A tyrosine, the only one at this site on phosphoglycerate mutase from Triparma, sits in a loop between a leucine and a proline. It shares the surface with other hydrophobic side chains and charges of both signs.

Target sequence: MAKVKNLYFLRHGQAFHNVRAEPMRAAGCTFQEFLDQMKEDDSLDSALTEEGIVQAKEASDSPMSSQIAEKLELLVSSPLSRCIDTADLIFPRRDPPTRIILEEVREINGLLLNGKRRKRSMLEKLYPHWDFSGVSNDDDVDWTADELESDESVRARGLKALDLLWRRNETEIAIVAHGGFFRKLFSSSSVVVKDDVARFSNCECKAMKFVRKDGVYSIEQVS

Starting binder sequence: GKSSKDEEIIKKLIKLAEKIFESSSGSDSSSDDQIFVVKIRKIVMKLYDEFEEEEEKKKRRRR

Predicted structure:
Amino acid sequence: MAKVKNLYFLRHGQAFHNVRAEPMRAAGCTFQEFLDQMKEDDSLDSALTEEGIVQAKEASDSPMSSQIAEKLELLVSSPLSRCIDTADLIFPRRDPPTRIILEEVREINGLLLNGKRRKRSMLEKLYPHWDFSGVSNDDDVDWTADELESDESVRARGLKALDLLWRRNETEIAIVAHGGFFRKLFSSSSVVVKDDVARFSNCECKAMKFVRKDGVYSIEQVS
Amino acid sequence: GKSSKDEEIIKKLIKLAEKIFESSSGSDSSSDDQIFVVKIRKIVMKLYDEFEEEEEKKKRRRR
């Protein structure tokens, strides 16, 4: 009988680099215009805005989050602080779930400082209840100022993340990550999803069935 | 430039903040407690950024 897992994909709350760029993108600006605006508003590992905190608090109060919290076994976050803070706000400290960091689910990397993570040693002090064993280097060795990460690279590490989660025993898993990352993951030819699943509002959660058949991962929206 | 006293004060503030993070790691955390902790982390990160910026300025002056 095929194994089935439930994945709950969550986008982080509004961060400082989102404030001006996101409305422009929603209004139909080009990707280059979007990128240029984010460069103007850029900062290292940009933090949640006050609005972002409110969004996460409201998400925490939702019936969906409450139902997930009752059964959640594993809570996964990007190493970028806006995701970890969103995860902590939506799912306040309980055990279970186990809380792990996966570098594989970080935002589209490079060029922008908001996608550059802080030192693991610093993050461990700020988030002592999260397991950082999946972060291999203290420094962010994957980030570069020279170029944006390729779509193929994002898809490859996204598939690696799915493989890591499939191999674990937990069947109820939440993943807090980024809009760009989700868009690339769900556009992969190795992942079966509907197109409307690729877009996430801040703090939006989408529940998915996760199966592996004949070496191919299938992620299907529930309802 | 900036003195070793300023560096020591920043390190002490960070250590105090880390105790807050540790004490709030228990199973009884509420969402309001988490909002407070998130806001403290934002302040600590800002202090770290300011400290790193000042250290870079010191290195440039010495070169």
């Amino acid at each position: 009988m095929a194994k089935v897992k439930n994945l709950y994909f969550l986008r982080h709350g509004q961060a400082f680099h989102n404030v001006r760029a996101e409305p422009m993108r929603a209004a139909g600006c080009t990707f280059q215009e979007f990128l240029d605006q984010m460069k103007e508003d850029d900062s290292l590992d940009s933090a949640l805005t006050e609005e972002g905190i409110v969004q996460a608090k409201e998400a925490s109060d939702s019936p969906m989050s409450s139902q997930i919290a009752e059964k959640l076994e594993l809570l996964v976050s990007s190493p970028l602080s806006r995701c970890i803070d969103t995860a902590d706000l939506i799912f306040p400290r309980r055990d279970p779930p186990t809380r792990i960091i996966l570098e594989e689910v970080r935002e589209i990397n490079g060029l922008l400082l908001n996608g550059k993570r802080r030192k693991r040693s610093m993050l461990e002090k700020l988030y002592p209840h999260w397991d950082f064993s999946g972060v291999s280097n203290d420094d962010d060795v994957d980030w570069t100022a020279d170029e944006l990460e390729s779509d193929e690279s994002v898809r490859a590490r996204g598939l690696k993340a799915l493989d890591l989660l499939w191999r674990r025993n937990e069947t109820e898993i939440a993943i807090v990550a980024h809009g760009g990352f989700f868009r690339k993951l769900f556009s992969s030819s190795s992942v079966v999803v509907k197109d409307d699943v690729a877009r996430f509002s801040n703090c939006e959660c989408k529940a998915m069935k996760f199966v592996r058949k004949d070496g191919v991962y299938s992620i299907e929206q529930v309802s | 430039g900036k003195s070793s006293k300023d560096e020591e004060i920043i390190k002490k503030l960070i250590k105090l903040a880390e105790k807050i993070f540790e004490s709030s790691s228990g199973s009884d955390s509420s969402s309001d407690d988490q909002i407070f902790v998130v806001k403290i982390r934002k302040i600590v990160m800002k202090l770290y950024d300011e400290f790193e910026e000042e250290e870079e300025k010191k290195k440039r002056r010495r070169r």

The binder has 63 residues and lays its second helix across the site, with its first helix and connecting loop alongside. Every structure and outcome here is a computer model's prediction rather than a laboratory measurement. Each variant mutates the binder and is compared with the reference, the best design so far.

## Variant 1

Q: What does Ala17→Leu do in the first helix?

A: It is predicted to improve binding. Alanine makes no steady target contact, while the longer leucine just grazes the target's Leu126. Binder Gln34 gains packing against target Leu89, but binder Glu18, Phe21 and Glu22 lose contacts with target Lys125, Leu126 and Pro128, respectively. These shifts do not clearly explain the gain. This variant becomes the reference.

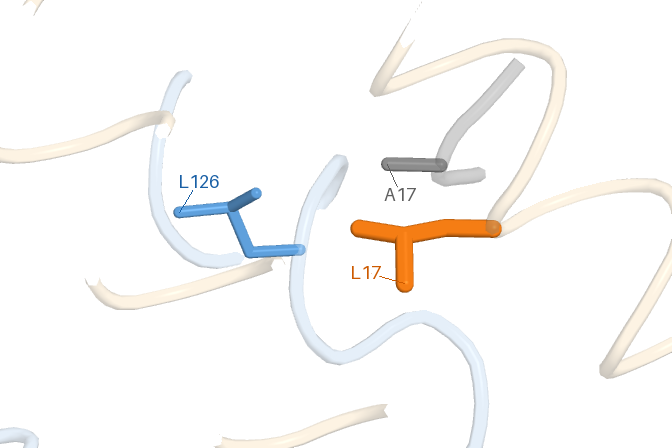
Ala17→Leu near target Leu126, with the old binder laid onto the new pose, the old side chain gray, the new one orange and target residues blue. The close-ups each come from a single predicted structure, whose polar contacts are dashed; some don't hold up in repeat predictions, and the text doesn't count them.

## Variant 2

Q: What happens with Lys42→Gln in the second helix?

A: Predicted binding is unchanged. Both side chains rest against target Ala47 and hydrogen-bond to the backbone of target Leu48, a job that apparently needs no charge. Binder Asp28 also picks up contact with target Arg94. The reference stays.

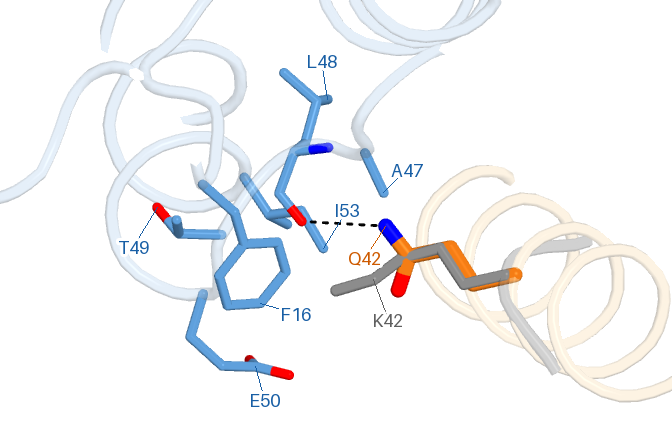
Lys42→Gln beside target Ala47, Leu48 and Glu50.

## Variant 3

Q: How does Ser29→Asp fare in the loop?

A: It is predicted to be harmless. Serine only brushes target Pro92 and Arg93, whereas aspartate lies against Arg93 and hydrogen-bonds to its backbone. The closer contact brings no evident advantage, and serine is kept.

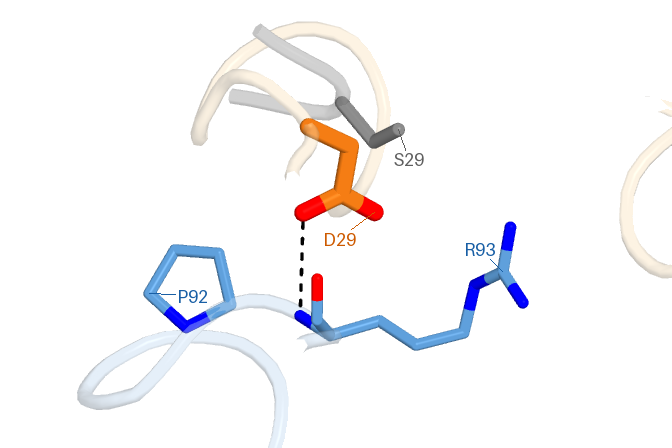
Ser29→Asp with target Pro92 and Arg93.

## Variant 4

Q: What if the second helix takes Gln34→Ala?

A: Predicted binding holds level. Glutamine packs against target Asp88 and Leu89, while alanine scarcely reaches them or Pro92. Binder Leu17 settles against target Leu126 and binder Phe21 engages target Arg94, but binder Asp32 loses its salt bridge to target Lys57. Glutamine seems dispensable, though the reference keeps it.

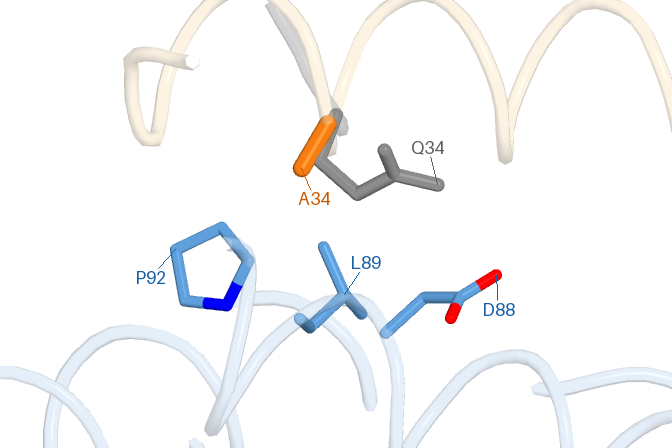
Gln34→Ala opposite target Asp88, Leu89 and Pro92.

## Variant 5

Q: What comes of Phe21→Gln and Arg41→His, one in each helix?

A: The pair is predicted to be harmless. At binder position 21, glutamine keeps contact with target Pro128 but lets go of His129. Binder Arg41 forms salt bridges with target Asp85 and Asp88, hydrogen-bonds to the Leu126 backbone, and packs against Leu126 and Tyr127. Histidine trades the salt bridges for a hydrogen bond to Asp85 and preserves the rest, which may be why it is tolerated. Neither mutation is adopted.

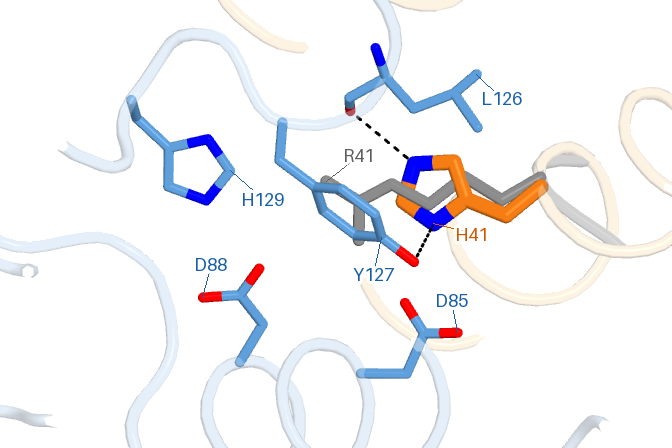
Arg41→His among target Asp85, Asp88, Leu126 and Tyr127.

## Variant 6

Q: What follows from the charge reversal Asp49→Arg, farther along the second helix?

A: It is predicted to impair binding. Aspartate forms a salt bridge with target Arg118, and the mutation puts a positive charge next to that same arginine. The new side chain packs against Arg118 and target Leu44 and hydrogen-bonds to the Leu44 backbone, but this probably cannot offset replacing attraction with repulsion. Aspartate remains.

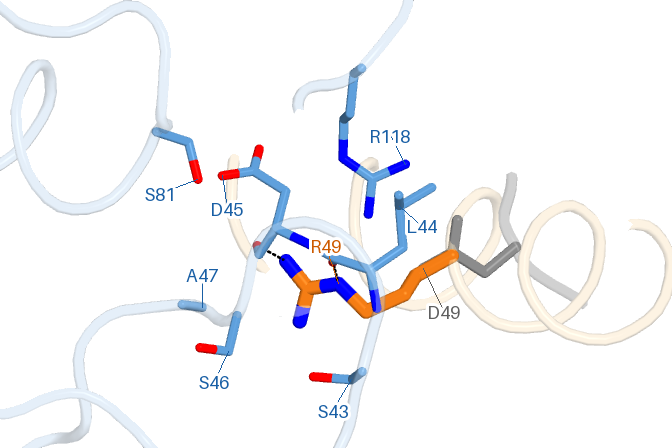
Asp49→Arg near target Leu44 and Arg118.

## Variant 7

Q: What is the effect of Ser31→Gln, early in the second helix?

A: Predicted binding is about the same. Serine hydrogen-bonds to target Lys57; glutamine instead lies against it and bonds to the backbone of target Leu89. Binder Asp32 loses its salt bridge to that lysine. The exchange looks roughly even, and the reference stands.

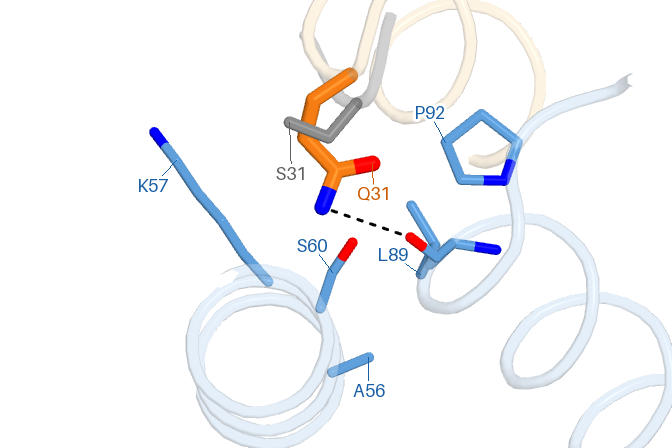
Ser31→Gln with target Lys57 and Leu89.

## Variant 8

Q: How do Phe21→Asn and Gln34→Asn fare together?

A: They are predicted to be harmless. Binder Asn21 retains target Pro128, gives up His129 and adds a hydrogen bond to Arg93. The shortened binder Asn34 only skims target Asp88, Leu89 and Pro92, and binder Asp32 again parts from target Lys57. Neither position seems to demand its original side chain, but the pair is set aside.

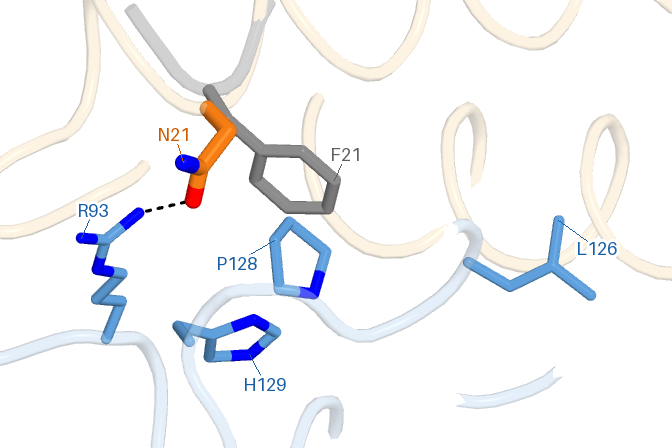
Phe21→Asn near target Arg93, Pro128 and His129.

## Variant 9

Q: What does Ser31→Asp do?

A: Predicted binding is unchanged. Serine's hydrogen bond to target Lys57 becomes a salt bridge, but the new negative charge also sits near target Asp61. Binder Asp32 loses its own bridge to the lysine, and binder Ile35 slips off target Leu89. Gains and losses plausibly cancel, and serine stays.

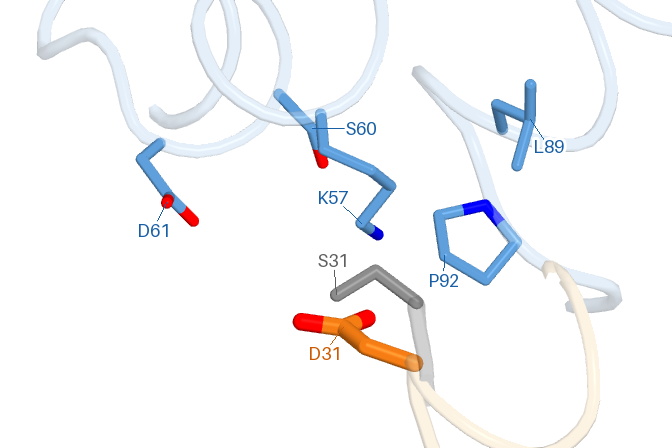
Ser31→Asp near target Lys57 and Asp61.

## Variant 10

Q: What happens with Met45→Phe and Phe51→Val, both in the second helix?

A: Predicted binding is improved. Methionine lies against target Ser81, Arg118, Leu126 and Tyr127. Phenylalanine keeps these partners and also reaches target Met122 and Leu123, so its broad ring may fill this largely hydrophobic patch better. Binder position 51 has no steady target contact before or after. That points toward position 45, but neither mutation is tested alone, so the credit belongs to the pair. Both enter the new reference.

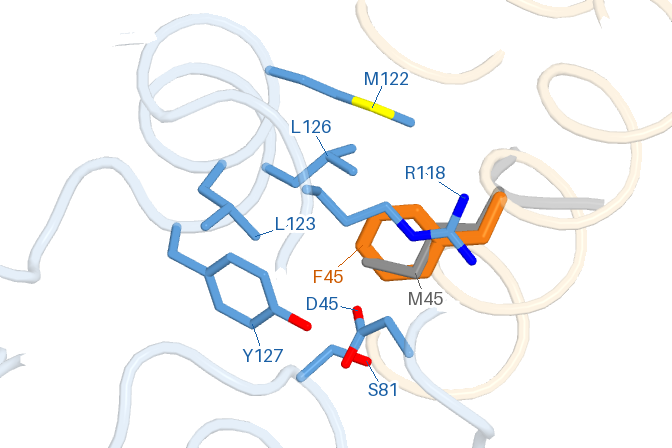
Met45→Phe among target Ser81, Arg118, Met122, Leu123, Leu126 and Tyr127.

## Variant 11

Q: What about Ser25→Ala in the loop, combined with Gln34→Ala?

A: The combination is predicted to be harmless. Neither residue at binder position 25 contacts the target steadily. In this reference, binder Gln34 rests on target Asp88 and Pro92, while alanine just grazes Asp88 and Leu89. Again that packing appears optional. The reference is retained.

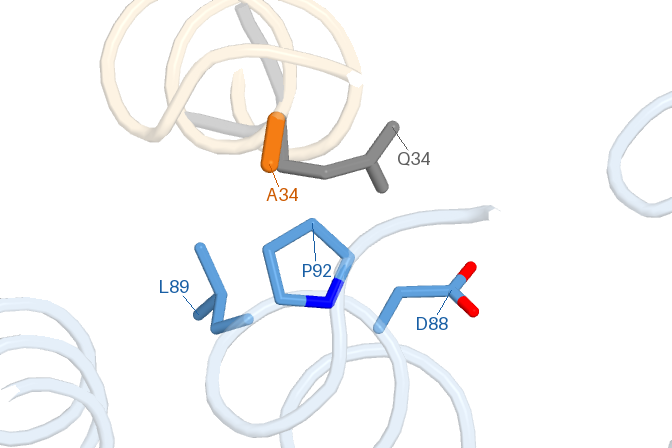
Gln34→Ala with target Asp88, Leu89 and Pro92.

## Variant 12

Q: How do Ser24→Ala, ending the first helix, and Ser30→Thr, in the loop, turn out?

A: Predicted binding stays level. Lacking a hydroxyl, binder Ala24 loses the hydrogen bond to target Arg93 and only brushes Arg94. Binder Thr30, like serine, makes glancing contact with target Pro92. Binder Ser29 gains packing on that proline and binder Ser31 bonds to the backbone of target Leu89, perhaps compensating. Neither mutation is kept.

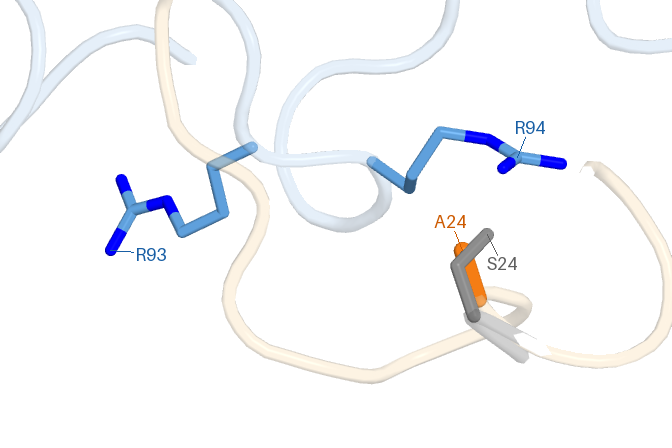
Ser24→Ala near target Arg93 and Arg94.

## Variant 13

Q: What results from pairing Phe21→Gln with Lys42→Gln?

A: Predicted binding is unchanged. Binder Gln21 keeps target Pro128, loses His129 and gains a backbone hydrogen bond to Arg93. In this reference, binder Lys42 also has a salt bridge to target Glu50. Glutamine forfeits it but holds target Ala47 and the Leu48 backbone, again suggesting that the charge is expendable. The reference stays.

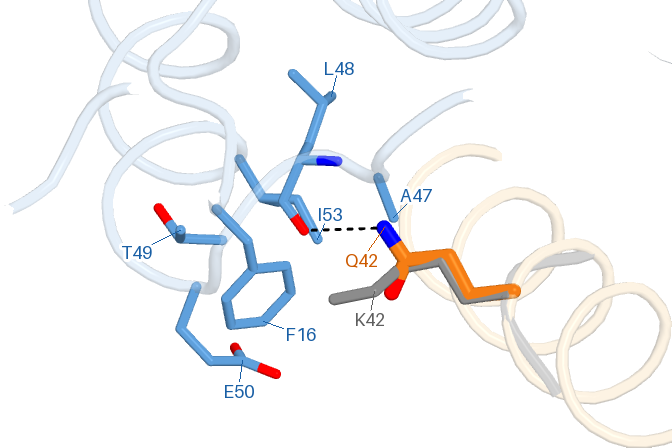
Lys42→Gln with target Ala47, Leu48 and Glu50.

## Variant 14

Q: What does Arg41→Tyr do in the second helix?

A: It is predicted to be severely harmful. Arginine links target Asp85 and Asp88 with Leu126 and Tyr127, whereas the tyrosine variant yields no reliable bound arrangement, so its contacts are unknown. Lost charge alone is an unlikely explanation, since histidine is tolerated in variant 5. Tyrosine's larger, rigid ring may not fit or may misplace its hydrogen-bonding group. Arginine is kept.

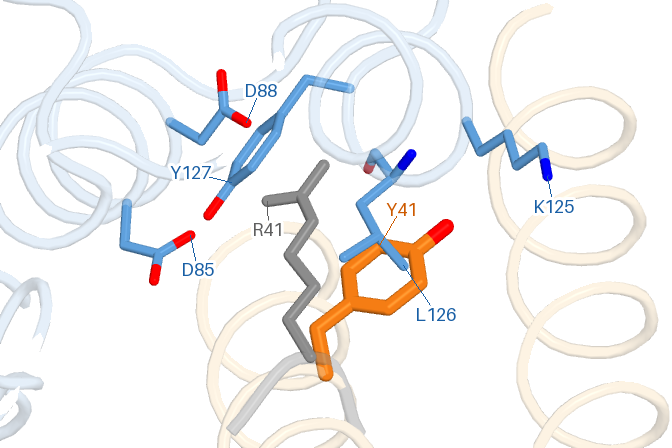
Arg41→Tyr laid onto the earlier design's pose, near target Asp85, Asp88, Leu126 and Tyr127.

## Variant 15

Q: What if Ser24→Ala is joined by Glu54→Leu, late in the second helix?

A: The two are predicted to be harmless. Binder position 24 loses its bond to target Arg93, and position 54 has no steady contact either way. Binder Glu18, Phe21 and Ile35 gain packing against target Lys125, Leu126 and Lys57, respectively. Serine's hydrogen bond again seems replaceable. Neither mutation is carried forward.

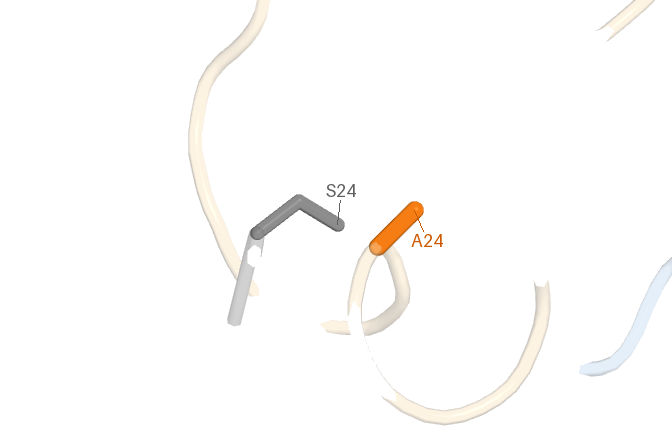
Ser24→Ala, with the old binder laid onto the new pose and no target residue close enough to draw.

## Variant 16

Q: How do Val38→Phe and Lys42→Trp, a helical turn apart, fare?

A: Predicted binding is reduced. Binder Val38 packs against target Ile53, Asp85 and Leu89; phenylalanine exchanges Leu89 for Leu48. Binder Trp42 hardly reaches target Ala47 and loses lysine's bonds to the Leu48 backbone and Glu50. Neighboring binder Lys39 also loses target Glu50 and Ile53. The rings may be too bulky for this stretch to seat properly, though neither can be blamed alone. Both are dropped.

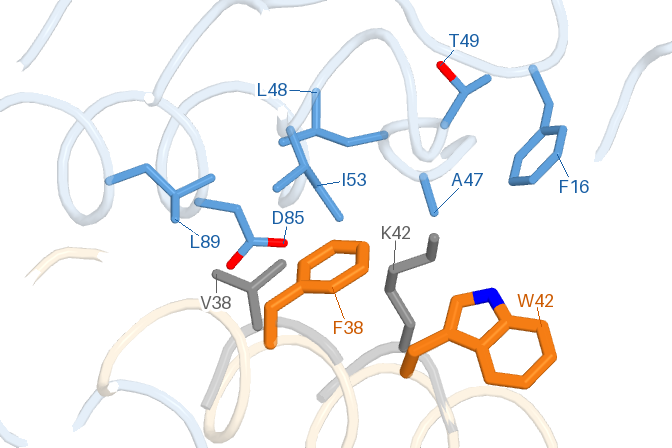
Val38→Phe and Lys42→Trp near target Ala47, Leu48, Ile53, Asp85 and Leu89.

## Variant 17

Q: What is the effect of Ser29→Ala in the loop?

A: It is predicted to be harmless. In this reference, serine bonds to the backbone of target Arg93 through both its hydroxyl and its own backbone. Alanine preserves only the backbone link. With aspartate also tolerated, the side chain here seems to matter little. The reference stands.

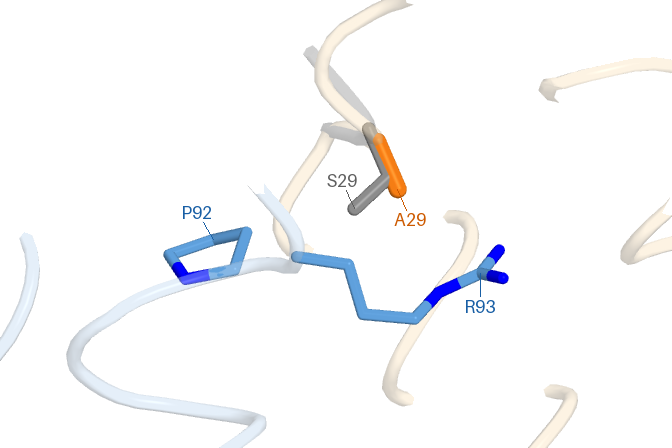
Ser29→Ala beside target Pro92 and Arg93.

## What this target wants

The best design overall is variant 10, carrying Ala17→Leu, Met45→Phe and Phe51→Val. Its interface is confidently modelled, and its predicted binding is greatly improved over the start.

Final binder sequence: GKSSKDEEIIKKLIKLLEKIFESSSGSDSSSDDQIFVVKIRKIVFKLYDEVEEEEEKKKRRRR

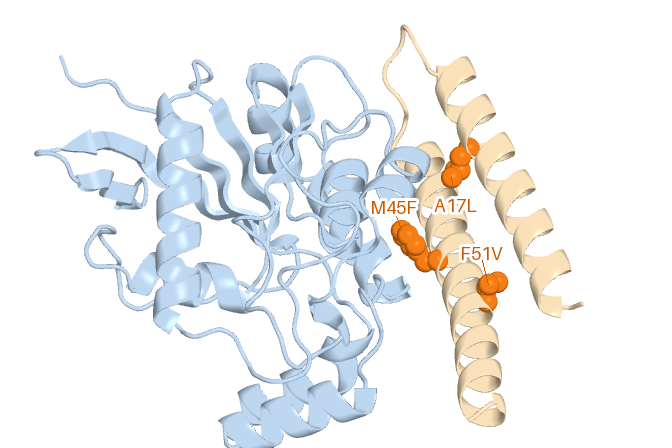
The final complex, with the target pale blue, the binder pale orange and side chains that differ from the start as orange spheres.

The predictions favor an interface carried by the binder's second helix. Position 41 suits a hydrogen-bonding side chain that reaches both target Asp85 and the Leu126 backbone: arginine, or histidine in the one pairing tried. Position 49 favors a negative charge facing target Arg118. Position 45 suits a large hydrophobic residue against target Met122, Leu123, Leu126 and Tyr127, with phenylalanine favored in company with binder Val51.

The favored design also keeps compact Val38 against target Ile53 and Leu89, and a slender hydrogen-bond donor at binder position 42, where lysine and glutamine both serve. Leucine beats alanine at binder position 17, for unclear reasons. Binder positions 21, 24, 25, 29, 30, 31, 34 and 54 tolerate the substitutions tried, and extra polar contacts there bring no predicted gain.

The predictions argue against arginine at binder position 49, against bulky aromatics at 38 and 42 together, and most strongly against tyrosine at 41.